# Designing a nanobody against EthD

The target is the ethyl tert-butyl ether degradation protein EthD from Comamonadaceae.

Target sequence: MTRYASMVLANPVPGREDAFNDWYTHVHIPDVLTIDGIVAATRYRLVAQRGGDPAIAGFSYLTIYEIETDDLRRVFRTLVARMGTALMPMSDAIAPERAFYDWEVLGPRVLADRAGVAAAAGARELPDAAVSEESA

Starting nanobody, numbered sequentially: EVQLVESGGGLVQPGGSLRLSCAASDYISSFDFLGWYRQAPGKGREFVAAIYSDGDILYADSVKGRFTISRDNSKNTVYLQMNSLRAEDTAVYYCAALRFRRLFGPYWGQGTQVTVSS

A model of the two together, with the target as the first chain:
């Protein structure tokens, strides 16, 4: 099976943010996770935009679905077929404009190696505040 | 704004056939997804069949082999041919359409009643 991340960008209807978040978290995410191949979901709210890329400007919420499947097309088609059914009721609090991006995972999650970092720093015994390259 | 209007529903005996039609106010070739859904009294809406812009077709297991979805772009119409009808097929049938790139929708029709009764 191949691993993917599906990125969904969305907004609430103006004035409906609480209803949007409640529905999304407590109704929508659980329904989406019943689709075979979708194994996890994490929701995010925009806190800052660094730089001036307007391409995804205008979206305040992101959901990332983790997907493990040998047929990504089936997963997407199942999602579309279920929207608006009893298996996946939609809310009037979500704005209709959305953006979707599917990404293939290139490798495992790489975690910070705090023990290795500490060991390497001790072995070097470099002066800490050398800051000999103070550029800013 | 897109409007979808279903027709062709009615009363039919078990084992009978009906053909549903869905007329669209915009070209059906502009949609990435065209589908049929149904809702029985006291139940939630459920998926029946869909045809995708690449020609791929999906059926619910409960109707596979009995129902056929098709489209006629020149008539701007989506069809659902329903054969070997059963009492459990009794429902209001809805047409739906969706564009993936713009994500406007799904657009829904108002529904057409199908009643399968002896």

Every structure and binding effect here is computed rather than measured.

## CDR2 and the target's arginines

Round 1 puts serine in place of the binder's Asp54 and tryptophan in place of Asp56, for a large predicted loss. Both CDR2 aspartates form salt bridges with target Arg73 and Arg77. Neutral side chains cannot supply that charge pairing, which may be why the variant has no reliable pose.

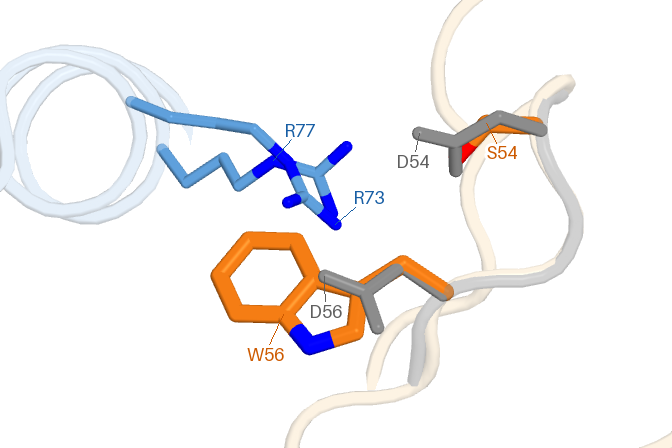
Ser54 and Trp56, overlaid on the earlier pose by Arg73 and Arg77, with old side chains gray, new ones orange and target residues blue. Only one of the repeated predictions is pictured each time, with dashes for its possible hydrogen bonds; the text goes by what most predictions agree on, which may be fewer bonds.

## Around the target's helix and strand

Round 2, with glutamate in place of Phe33 (CDR1) and tyrosine in place of Leu103 (CDR3), is predicted to be harmless but no better. The phenylalanine's packing against target Val80 and Ala81 disappears, and Tyr103 keeps target Phe100 but not Arg98. The binder shifts, and its framework Arg45 finds new backbone hydrogen bonds that may compensate. The parent sequence stays.

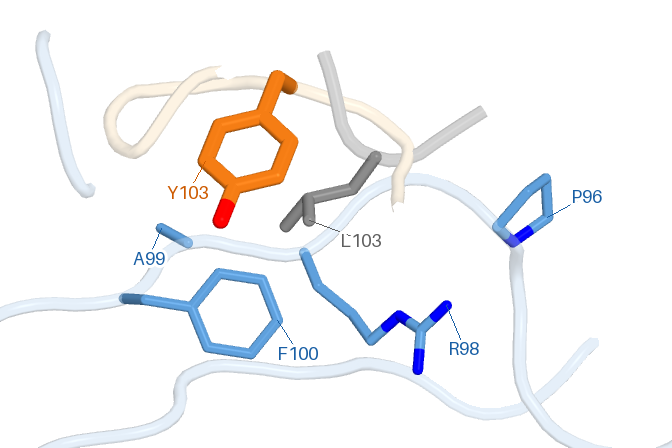
Tyrosine in place of Leu103, near target Pro96, Arg98 and Phe100.

With leucine in place of Asp56 and aspartate in place of Leu103, predicted affinity decreases sharply in round 3. No dependable pose emerges. One substitution removes salt bridges and the other puts a charge where leucine lay against target Arg98 and Phe100, so either could be responsible.

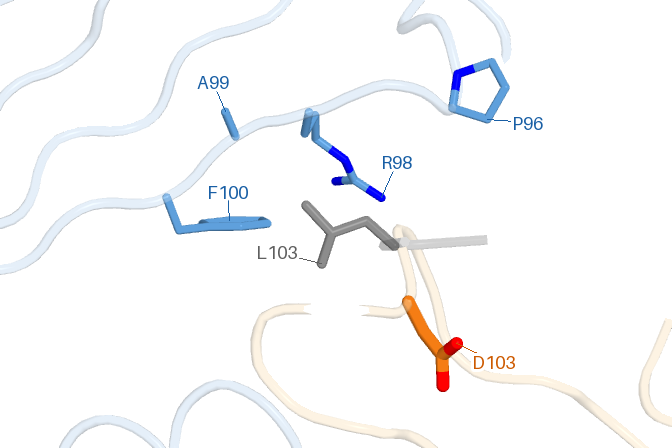
Aspartate in place of Leu103, near target Arg98 and Phe100.

Round 4 combines arginine in place of Phe33, histidine in place of Tyr52 and tyrosine in place of Leu98, and is computed to be highly unfavorable. In the parent sequence, Tyr52 rests against target Arg77 and hydrogen-bonds to its backbone, while Phe33 and, faintly, Leu98 meet target Val80. The variant's placement is too uncertain to single out a cause.

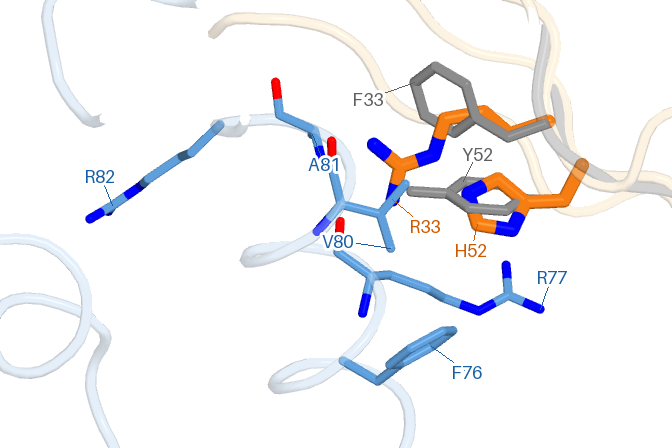
Arg33 and His52, overlaid on the earlier pose near target Arg77, Val80 and Ala81.

Leucine in place of both Phe33 and the binder's Phe100, plus phenylalanine in place of Leu103, gives a predicted loss in round 5. Both original rings lean on target Val80, and the one at 100 also meets Phe76. Shape may matter here beyond hydrophobicity, though no trustworthy pose is available to confirm it.

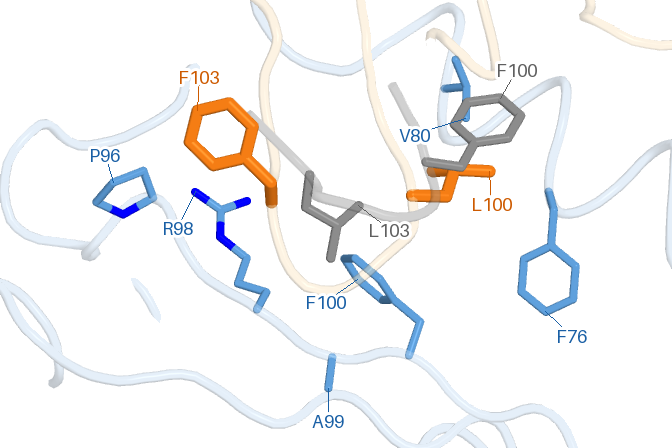
Leu100 and Phe103, with target Phe76, Val80, Arg98 and Phe100.

Round 6 tries threonine in place of Ile57 and proline in place of both Leu103 and Gly105. Predicted affinity is essentially unchanged. Position 57 has no lasting contact either way. Pro103 keeps target Phe100, Pro105 grazes Pro96, and the binder's Phe104 takes over the packing on Arg98. CDR3 seems adaptable here, but these substitutions are not kept.

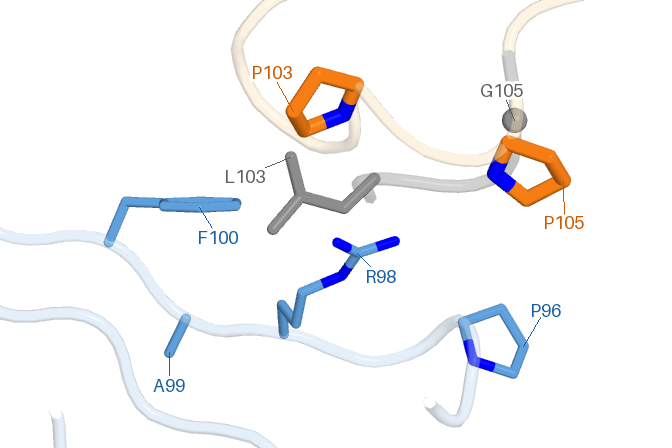
Prolines in place of Leu103 and Gly105, near target Pro96, Arg98 and Phe100.

## Beside target Arg77

In round 7, glutamate in place of Leu58 brings a predicted gain. The leucine only brushes target Ala81, and the glutamate only brushes Arg77, while the binder's Tyr52 loses its backbone hydrogen bond. Extra negative charge near the arginine is a plausible explanation, although no new salt bridge appears. Glu58 joins the parent sequence.

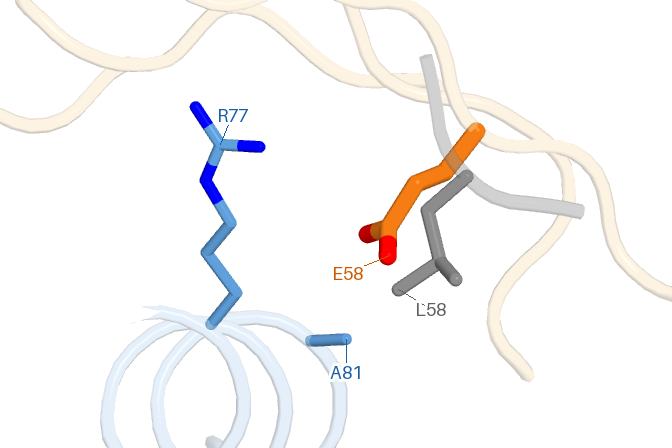
Glutamate in place of Leu58, near target Arg77 and Ala81.

Phenylalanine in place of Tyr52 is predicted to be very harmful in round 8. Only a hydroxyl is removed, and either ring lies against target Arg77. Since the tyrosine's hydrogen bond to that residue is already gone, the contacts do not explain the result.

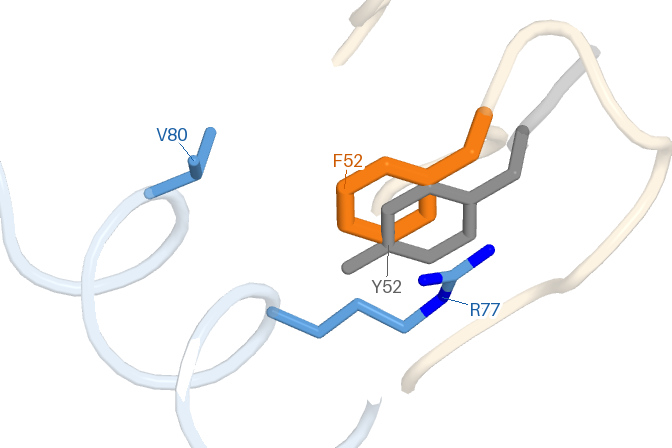
Phenylalanine in place of Tyr52, beside target Arg77 and Val80.

Round 9 introduces glutamine in place of Asp56, methionine in place of Arg101 and aspartate in place of Arg102, with a large predicted loss. Salt bridges vanish from binder 56 to target Arg73 and Arg77, and from binder 102 to target Glu97. The binder slides, bringing Met101 onto target Leu72, Val75 and Phe76, while its framework Tyr37 and Arg45 lose backbone hydrogen bonds. The new packing apparently cannot repay the lost polar contacts.

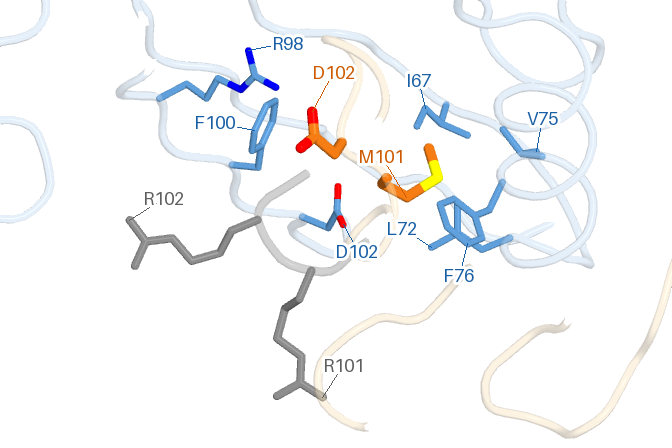
Met101 and Asp102 near target Leu72, Phe76 and Phe100, with the old binder laid onto the new pose.

## The surface around target Val80

Round 10 has glycine in place of Phe33 and leucine in place of Tyr52, and is computed to be strongly unfavorable. The rings that cover target Val80 and Arg77 are both gone. Smaller residues probably leave the helix poorly covered, and no convincing pose results.

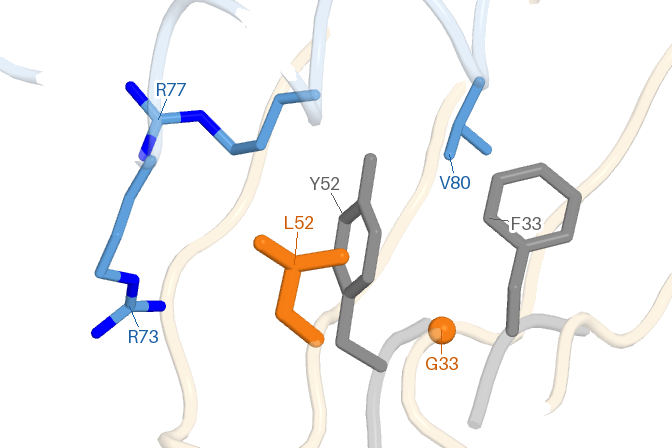
Gly33 and Leu52, near target Arg77 and Val80.

Predicted affinity also decreases steeply in round 11, with glutamine in place of Phe33 alone. The ring's nonpolar contact with target Val80 evidently helps in this parent sequence, and the variant has no well-defined pose. Polarity cannot be the whole explanation, since glutamate was tolerated alongside Tyr103.

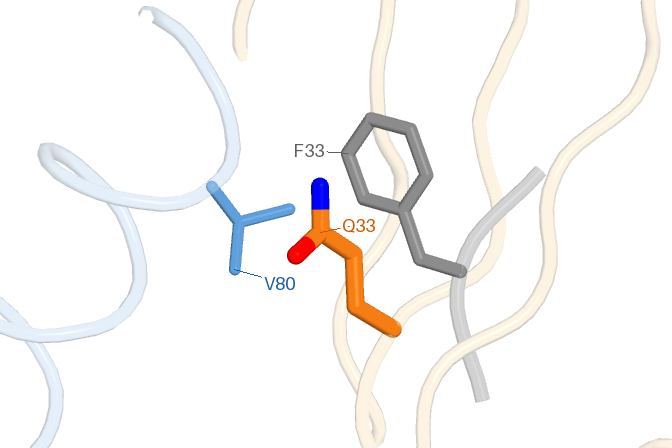
Glutamine in place of Phe33, near target Val80.

Tryptophan in place of both Leu98 and Arg102 gives a predicted loss in round 12. Trp98 keeps the contact with target Val80 and adds Met83, but Trp102 merely skims target Arg98, where the arginine paired with Glu97. The missing salt bridge may outweigh the added packing.

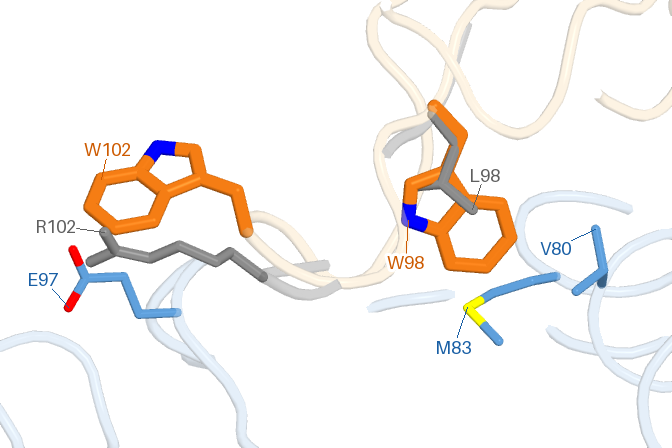
Trp98 and Trp102 near target Val80, Met83 and Glu97, with the old binder laid onto the new pose.

## CDR3 between target Pro96 and Phe76

Round 13, with arginine in place of Leu103 and isoleucine in place of Gly105, is predicted to be helpful. By now the old residues make only glancing contact with target Pro96 and Arg98. Both replacements settle against Pro96, suggesting that longer side chains close a gap. Their shares cannot be separated, and both enter the parent sequence.

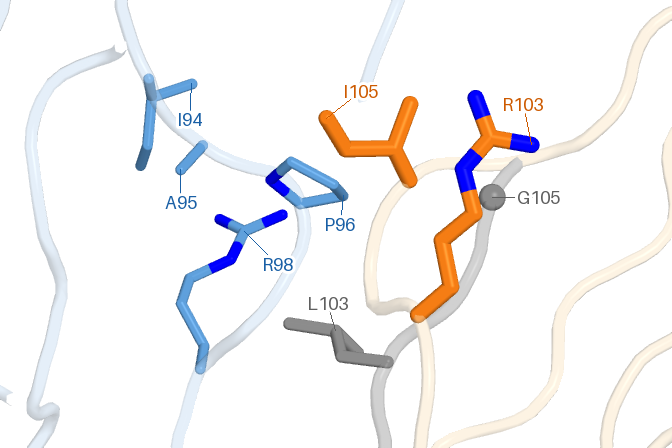
Arg103 and Ile105 near target Pro96 and Arg98, with the old binder laid onto the new pose.

Round 14 brings arginine in place of Phe33, leucine in place of the binder's Phe100 and methionine in place of Pro106, and predicted affinity increases. Arg33 still lies on target Val80, presumably through its aliphatic stem. Leu100 keeps Phe76 but releases Val80, and Met106 only grazes Val80, where proline lay on Met83.

The benefit may come from neighbors: the binder's Phe104 now meets target Val80 and forms a backbone-to-backbone hydrogen bond with Arg98, while Arg103 reaches target Phe59. All three substitutions carry forward. Arg33 and Leu100 each appeared in an earlier predicted loss, so a combination's result is no verdict on each member.

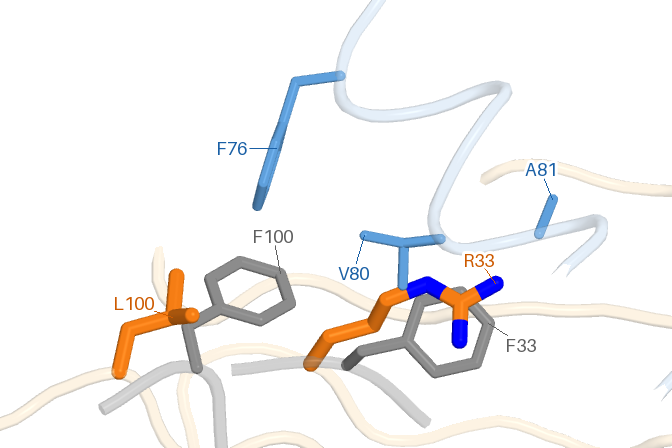
Arg33 and Leu100, near target Phe76, Val80 and Ala81.

Tyrosine in place of Leu100 is computed to be neutral in round 15. Either side chain rests on target Phe76, so this spot seems to accept aliphatic or aromatic packing. The binder's Arg103 loses its contact with target Glu97, and the parent sequence retains leucine.

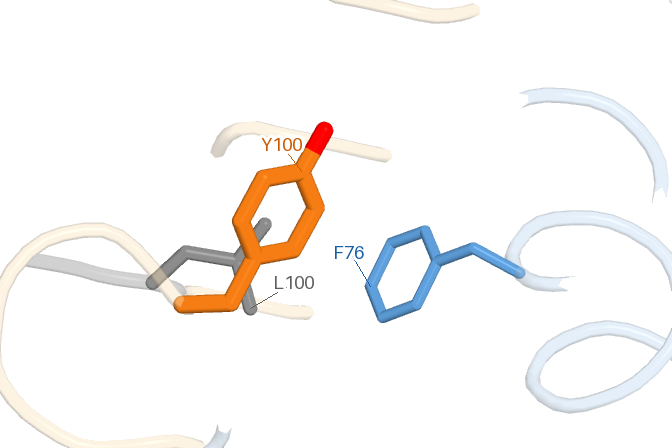
Tyrosine in place of Leu100, beside target Phe76.

## The edge of CDR2

Round 16 puts tyrosine in place of Glu58, for a large predicted loss. The ring makes fuller contact with target Arg77 and Ala81, and the binder's Phe104 gains a backbone hydrogen bond to Pro96. However, the binder's Asp54 loses its salt bridge to Arg77, Leu98 leaves Val80 and Arg103 leaves Phe59. As in round 7, charge appears to serve this position better than bulk.

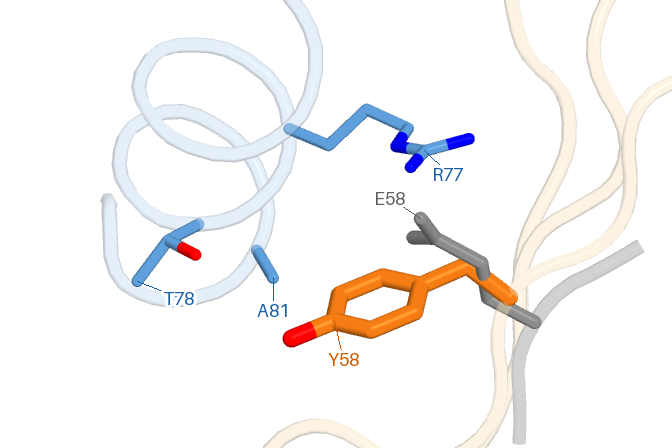
Tyrosine in place of Glu58, near target Arg77, Thr78 and Ala81.

## What EthD wants from a binder

The best design is the one from round 14, carrying Arg33, Glu58, Leu100, Arg103, Ile105 and Met106. It has a confidently modelled interface and a large predicted gain over the start.

Final sequence: EVQLVESGGGLVQPGGSLRLSCAASDYISSFDRLGWYRQAPGKGREFVAAIYSDGDIEYADSVKGRFTISRDNSKNTVYLQMNSLRAEDTAVYYCAALRLRRRFIMYWGQGTQVTVSS

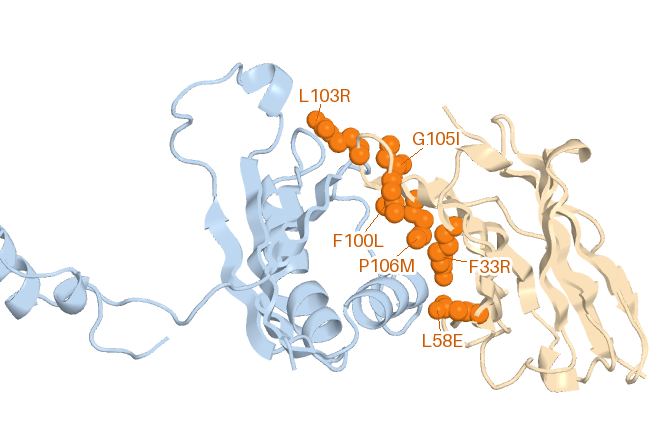
The final complex, with the target pale blue, the binder pale orange and substituted side chains as orange spheres.

The predictions favor an acidic CDR2 facing target Arg73 and Arg77: Asp54 and Asp56 for salt bridges, Glu58 nearby, and Tyr52 lying against Arg77. They favor nonpolar contact with target Phe76 and Val80, supplied by the binder's Leu98, leucine or tyrosine at 100, Phe104 and probably the stem of Arg33.

Further along CDR3, the favored design sets the longer side chains of Arg103 and Ile105 against target Glu97, with Arg103 also reaching Phe59, and pairs Phe104's backbone with target Arg98. The unchanged framework contributes too: Tyr37 and Arg45 hydrogen-bond to the target backbone between Val80 and Ala86, while Phe47 covers Ala81 and Trp108 covers Gly84.

The predictions argue against phenylalanine at binder position 52, glutamine at 33 and tyrosine at 58. Every combination that removes Asp56 or Arg102 is also computed to be unfavorable, so avoid trading those charges for extra packing.